The target is a VOC domain-containing protein, and the binder is a nanobody of 122 residues. The site consists mostly of target loops, together with a few largely hydrophobic residues on strands.

Target sequence: MFAPKGSFSSFSVDDVARAREFYGQTLGLAVSDGAMGTLELSMPEGHRIFVYPKDNHEPATFTVLNLVVDDVEAAVDELNAAGVQTKIYDDPNLPTDEKGIARGMGPDIAWFKDPAGNVISVINPGSAAP

Starting nanobody: EVQLVESGGGLVQPGGSLTLSCAASGFTFSNYSMAWYRQAPGKKRELVAGIFTDGRTKYMDSVKGRFTISRDNAKNSVYLQMNSLRAEDTAVYYCARPPKYYSLPGGTEYSWGQGTLVTVSS

This is the structural model for those sequences.
């Protein structure tokens, strides 16, 4: 029987030092050095994310990390104050407000990019629930 | 191919009523929430009303009590009953199928109709 004992997530960047500064200092997440030049992000609920260097890093076109928050507008205001642009889409087929927040039938959500071009979201999953 | 076709728009006097209809095809209609959005000239597209798969509804504040969204899963259709219309309700109204998965960026996961114009004028 397939029975894993745990899990972790990972994604690549092109410059681990810039990623450490971004995730640790700019975002204020719990960051530590991992094995073999990786960066570990530690989430409050114990989820672990490993960020690793990749010489030919190409960012995905989809969200690689969703950061759960209670209030997306407050989180977006904090991100913008830290110099992180959250208005990254100007597509009439994806209605977002001037801060880049999408509000609708799904959860409130906004997106930003790390220095390597990876797409990250801040999302309140409870805001969609009826 | 997902298709959403709106109808029922037109010119109406303030205080009047209109019913918008949206015929849907190309997907399992009952598995998706559906919504009406609107866009006035020079403004961003905004949610007007939504209806979840379980029938619960959601409305923007300015239309609560005046507009009613409903769906008929047997006819693959969603409706917007608009009563007590005001000049500020003038807009192109779009039927939308919002994405199922909230972590996907970009507009490619929304499906949109081409819109139906509602003009509220004396």
């Amino acid at each position: 029987m397939f029975a894993p004992k745990g899990s972790f997530s990972s994604f690549s960047v092109d410059d681990v030092a810039r990623a450490r500064e971004f995730y640790g200092q700019t975002l204020g997440l719990a960051v530590s050095d991992g094995a073999m030049g990786t960066l570990e992000l530690s989430m409050p609920e114990g989820h672990r994310i490993f960020v690793y260097p990749k010489d030919n890093h190409e960012p995905a076109t989809f969200t690689v990390l969703n950061l759960v928050v209670d209030d997306v507008e407050a989180a977006v205001d904090e991100l913008n104050a830290a110099g992180v642009q959250t208005k990254i889409y100007d597509d009439p087929n994806l209605p977002t407000d001037e801060k880049g927040i999408a509000r609708g039938m799904g959860p409130d959500i906004a997106w930003f990019k790390d220095p390597a071009g990876n797409v990250i979201s801040v999302i309140n999953p409870g805001s969609a629930a009826p | 191919e997902v298709q959403l076709v709106e109808s029922g728009g037109g010119l109406v006097q303030p205080g009047g009523s209109l019913t918008l209809s949206c015929a849907a095809s190309g997907f399992t209609f009952s598995n998706y929430s559906m919504a009406w959005y609107r866009q006035a000239p020079g403004k961003k597209r905004e949610l007007v009303a939504g209806i979840f798969t379980d029938g619960r509804t959601k409305y923007m504040d300015s239309v609560k009590g005046r507009f009613t969204i409903s769906r008929d899963n047997a006819k693959n259709s969603v409706y917007l009953q608009m009563n007590s219309l005001r000049a500020e309700d003038t807009a192109v109204y779009y039927c939308a199928r919002p994405p199922k998965y909230y972590s996907l960026p970009g507009g490619t996961e929304y499906s949109w109709g081409q819109g139906t114009l509602v003009t509220v004028s004396s």

Residues are numbered sequentially along each chain, not by an antibody scheme. All structures and effects on binding described here are computed rather than measured.

In the starting design, binder residues A35, L47, F52 and P98 gather around target M105, while binder K58 hydrogen-bonds to the backbone of neighbouring G104. The nanobody's framework residues Y37 and W112 rest against target P95, and its CDR3 reaches target T63, Y89, P107, W111 and I123.

The first variant combines S33→D in CDR1 with F52→Y in CDR2. S33 only grazes target M105, while F52 lies against target M105 and P130. These edits are expected to raise affinity for the target, and both are carried forward. D33 and Y52 both pack against M105, and Y52 hydrogen-bonds to its backbone. Tyrosine plausibly helps by adding a hydroxyl while keeping the ring, though the gain cannot be assigned to either edit alone.

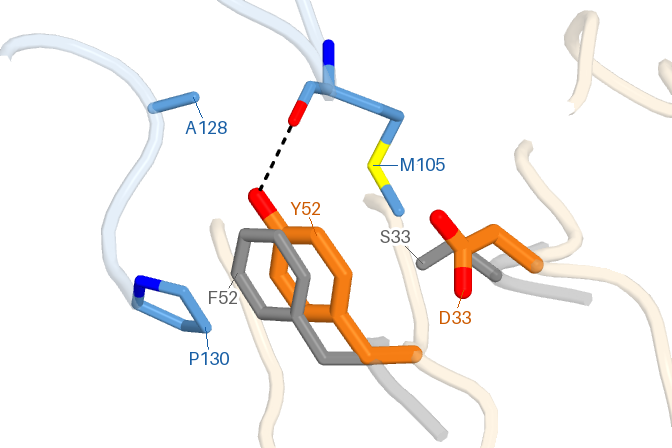
F52→Y and S33→D near target M105, A128 and P130, with old side chains in gray, new ones in orange and target residues in blue. These views use one predicted model apiece and draw its polar contacts as dashes; the text goes by what most predictions agree on, which may be fewer bonds.

Y102→V replaces a CDR3 ring that now lies across target M105, G106 and P107. With this edit, the binder is predicted to hold the target about as firmly, and the best design so far keeps Y102. Valine meets target I123 instead, so one hydrophobic contact may make up for another.

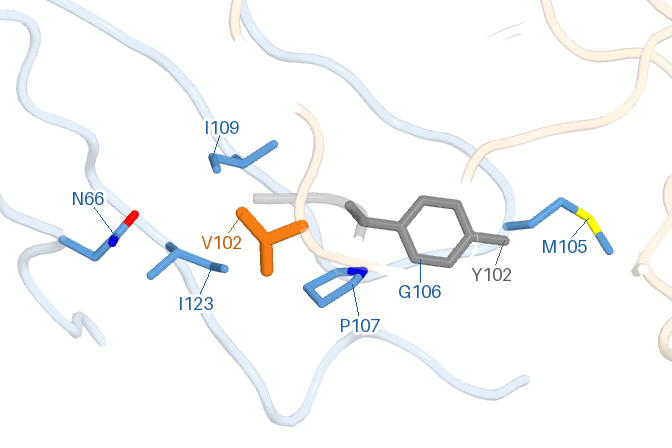
Y102→V with target M105, G106, P107 and I123.

D33→G removes a side chain that rests against target M105. The edit is expected to weaken binding, so D33 stays. Glycine hardly reaches the methionine, and binder Y102 loses its contact with target G106. A side chain at position 33 probably helps seat this target loop.

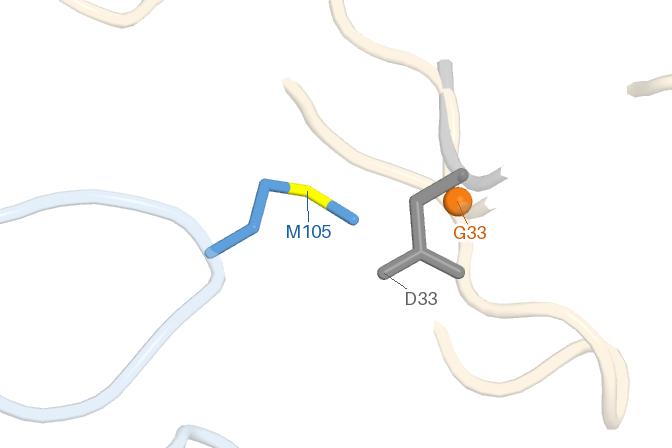
D33→G beside target M105.

A35→V enlarges a small CDR1 residue that also touches target M105. This edit is expected to lower affinity and is not kept. Valine still contacts M105, but binder P98 no longer does, suggesting that the extra bulk disturbs the fit around the methionine.

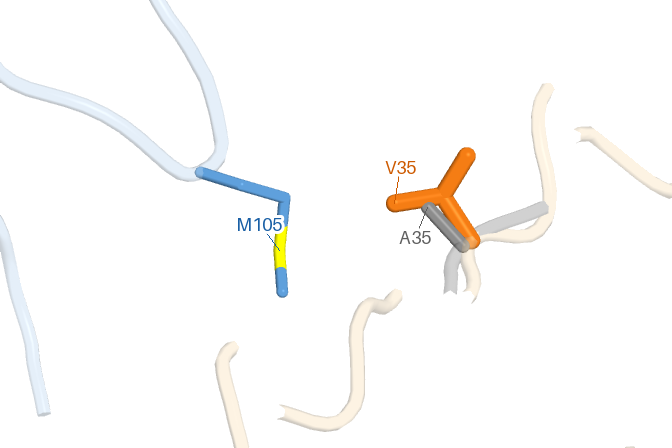
A35→V beside target M105.

The next variant pairs I51→D in CDR2 with Y102→G. I51 only brushes target M105, whereas Y102 covers target M105, G106 and P107. With these edits, the binder is predicted to hold the target less firmly, and neither is kept. D51 remains marginal to the interface, and G102 makes no lasting contact. The cost could come from losing the ring, from placing a charge at a position that usually faces the nanobody's core, or from both.

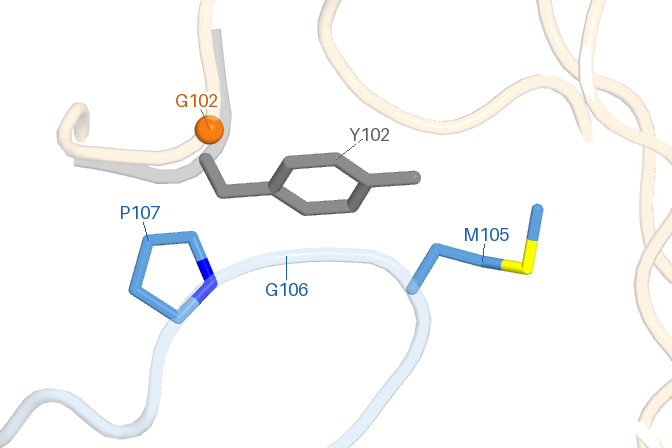
Y102→G with target M105, G106 and P107.

Y52→M exchanges the tyrosine that packs against target M105 and hydrogen-bonds to its backbone. The edit is expected to weaken binding greatly, so Y52 stays. The complex can no longer be modelled with confidence, leaving the new contacts unknown. Methionine has neither a rigid ring nor a hydroxyl, and either loss could matter.

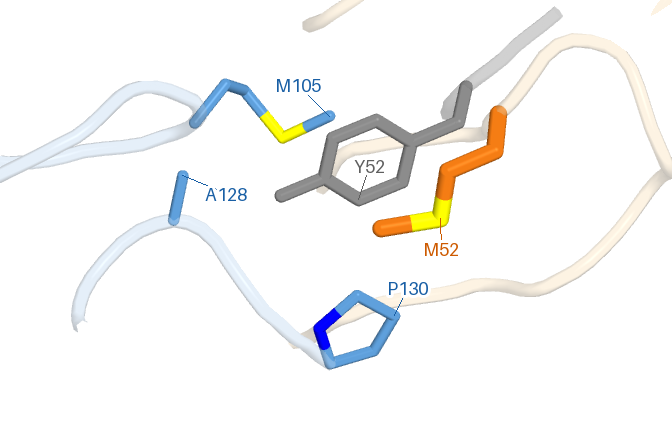
Y52→M with target M105, A128 and P130.

K58→S shortens the CDR2 lysine that hydrogen-bonds to the backbone of target G104. This edit is expected to lower affinity sharply and is dropped. No reliable binding arrangement emerges. Serine is probably too short to reach the backbone as lysine does.

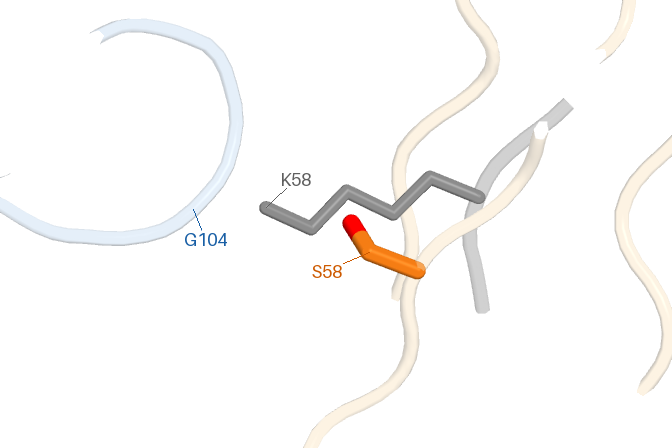
K58→S beside target G104.

L104→A and Y110→W come together in CDR3. Binder L104 lightly touches target W111, and Y110 skims target N93 and L94. With both edits, the binder is predicted to hold the target more firmly, making this the best design so far. A104 stays peripheral, while W110 packs against target L94 and P95. Binder G107 gains a backbone hydrogen bond to target D91, although binder P105 loses contact with target W111. The broader ring may cover the loop better, but this variant does not separate the two edits.

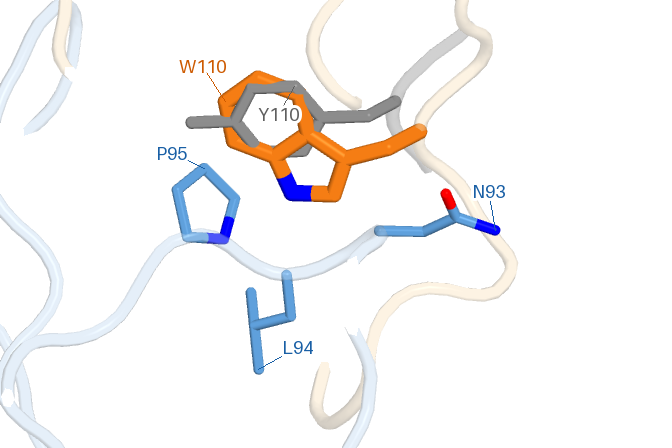
Y110→W with target N93, L94 and P95.

S103→T adds a methyl group to a CDR3 residue whose backbone hydrogen-bonds to target T63 and W111. The edit is expected to improve binding and is carried forward. Threonine keeps those bonds and adds packing against target N66 and I109, while binder P105 regains its contact with target W111. The methyl appears to fill spare room over the strands without upsetting the backbone.

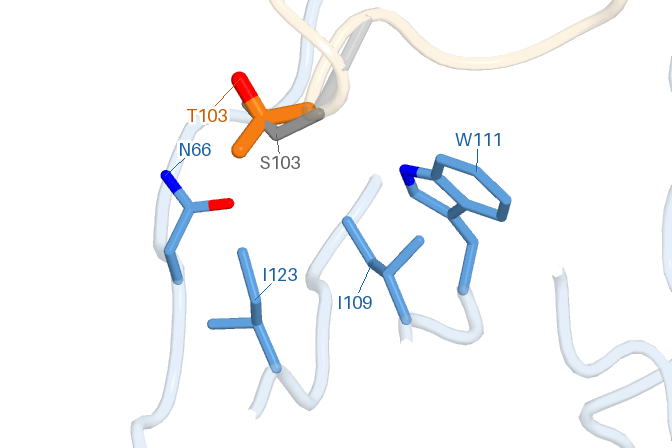
S103→T with target N66, I109, W111 and I123.

Another variant combines G50→M in CDR2 with Y102→N. G50 sits at the edge of contact with target M105, and Y102 lies along target M105 to P107. These edits are expected to lower affinity greatly, and both are discarded. The binder's placement becomes uncertain. Methionine might crowd target M105, and asparagine offers less hydrophobic surface than tyrosine, but their effects cannot be separated.

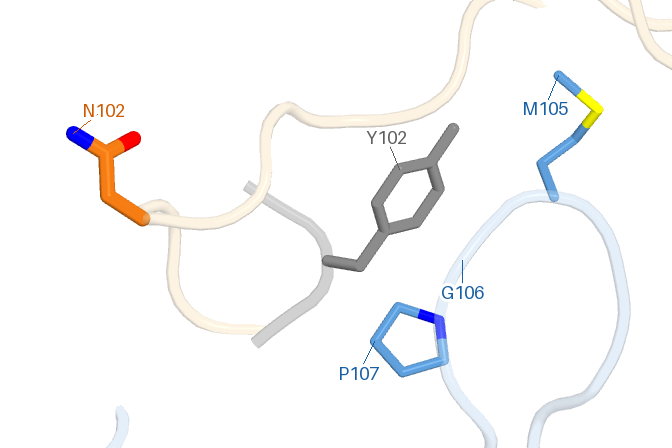
Y102→N with target M105, G106 and P107, the variant superimposed on the earlier design's pose.

G50→I and G107→R give side chains to two binder glycines. G50 grazes target M105, and G107 at this stage only brushes target D91, N93 and L94. With this pair, the binder is predicted to hold the target far less firmly, so both glycines stay. There is no dependable model of the new contacts. Either larger residue may lack room, and arginine could also restrict how CDR3 bends.

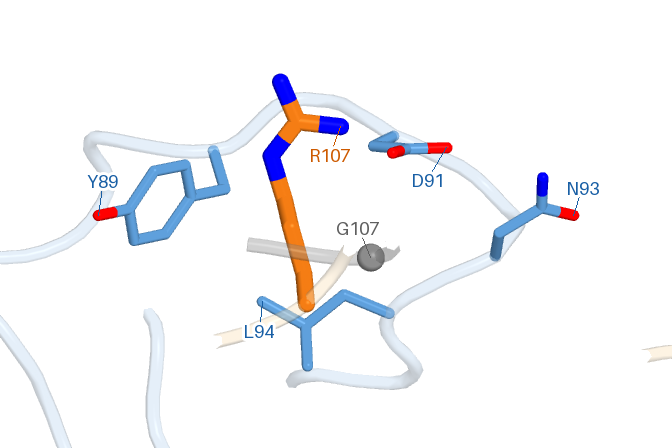
G107→R with target Y89, D91, N93 and L94, the variant superimposed on the earlier design's pose.

W110→Y restores the original residue where tryptophan packs against target L94 and P95. The edit is expected to weaken binding, and W110 stays. Tyrosine retains L94 but not P95. Elsewhere, binder K58 and P105 lose packing against target G104 and W111, respectively, while binder P98 gains contact with target M105. Because A104 is unchanged, this variant shows that tryptophan itself is favored, probably for its larger surface.

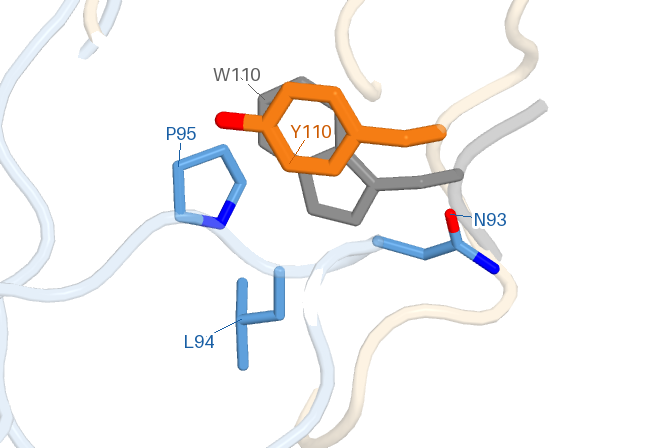
W110→Y with target N93, L94 and P95.

A35→M puts a long, flexible side chain where alanine touches target M105. This edit is expected to lower affinity sharply and is not kept. M35 still contacts M105, but binder L47 no longer does, and binder Y52 and K58 pick up contacts with target A129. As with valine, added bulk seems to rearrange a snug fit, and the new contacts do not compensate.

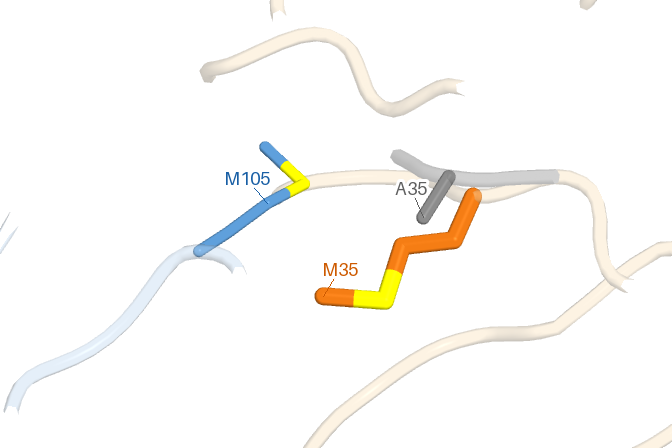
A35→M beside target M105.

W110→F places a smaller, nonpolar ring where tryptophan meets target L94 and P95. With this edit, the binder is predicted to hold the target less firmly, so W110 remains. Phenylalanine keeps P95 but not L94. Binder K58 again loses packing against target G104 as binder P98 gains it against target M105. Neither smaller ring matches tryptophan, which points to ring size or shape more than to tyrosine's hydroxyl.

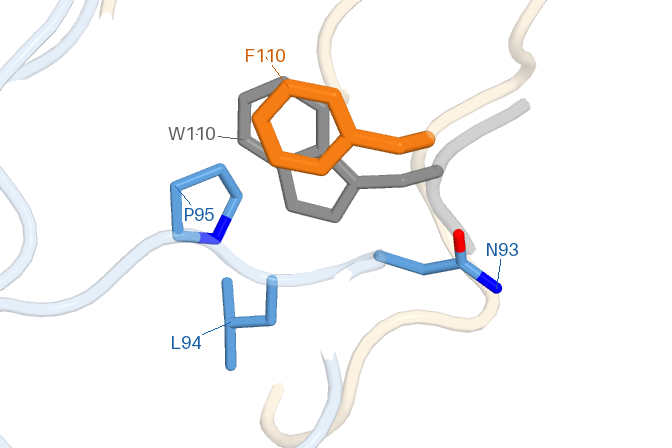
W110→F with target N93, L94 and P95.

K58→R and Y102→R are made together. K58 both touches and hydrogen-bonds to target G104, while Y102 covers target M105, G106 and P107. The pair is expected to weaken binding greatly and is set aside. R58 keeps the G104 contacts and also reaches M105. R102 packs against G106 and P107 and hydrogen-bonds to the M105 backbone, while binder Y52 loses its own bond there. Competition for that backbone or the cost of burying charge might contribute, but the contacts alone do not explain so large a drop.

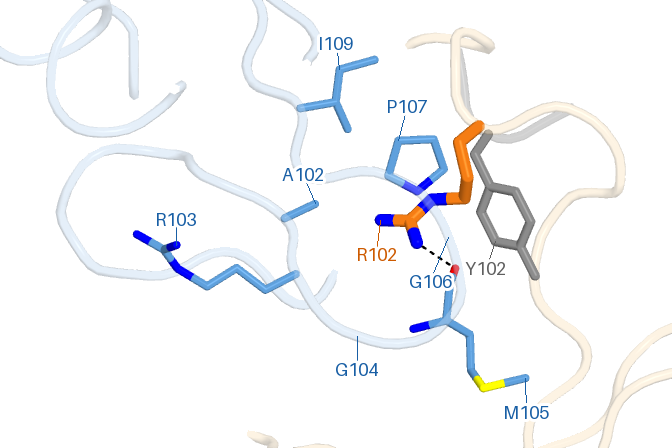
Y102→R with the target loop from A102 to P107 and target I109.

Y101→S trims a CDR3 tyrosine that has no consistent contact with the target. This edit is expected to raise affinity and is carried forward. Serine makes no stable contact either, and binder W110 loses its packing against target P95, so the contacts do not account for the gain. An indirect effect on the shape of CDR3 is possible.

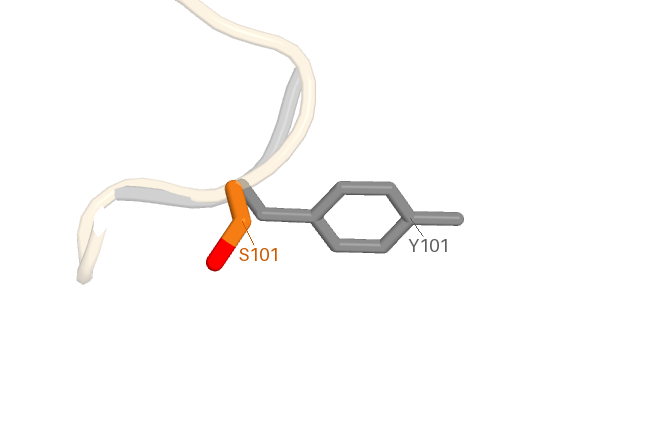
Y101→S, with no target residue close enough to be drawn.

The best design overall carries S33→D, F52→Y, Y101→S, S103→T, L104→A and Y110→W. It is predicted to bind far better than the starting design, and its interface is modelled with confidence.

Final nanobody: EVQLVESGGGLVQPGGSLTLSCAASGFTFSNYDMAWYRQAPGKKRELVAGIYTDGRTKYMDSVKGRFTISRDNAKNSVYLQMNSLRAEDTAVYYCARPPKSYTAPGGTEWSWGQGTLVTVSS

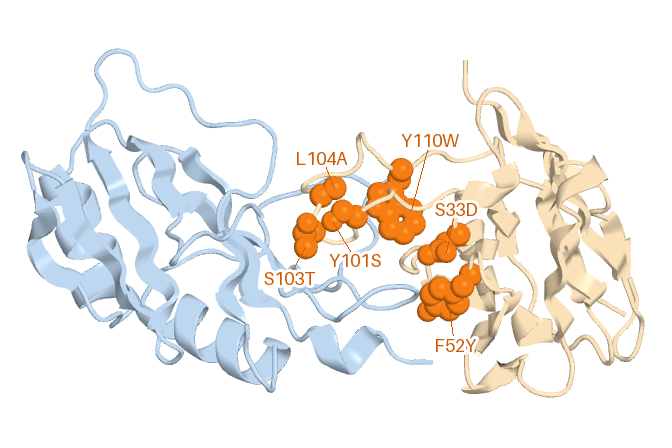
The final complex, with the target in pale blue, the binder in pale orange and side chains that differ from the start as orange spheres.

Against this target, the predictions favor a binder that fits closely around target M105 and hydrogen-bonds to the backbone of its loop. On the binder, that means a small alanine at 35, aspartate over glycine at 33, tyrosine's ring and hydroxyl at 52, and lysine's long reach at 58, with L47 adding hydrophobic contact. Position 102 accepts either tyrosine or valine. Elsewhere in CDR3, the predictions prefer threonine at 103 against the target's strands, a broad tryptophan at 110 against target L94, and serine over tyrosine at 101. Binder P105, Y37 and W112 supply further packing, though none is tested by an edit.

The predictions disfavor added bulk at binder position 35, methionine at 52, serine at 58 and smaller rings at 110. Large residues at 50, aspartate at 51, arginine at 58 or 107, and glycine, asparagine or arginine at 102 also call for caution, although each is seen only alongside a second edit.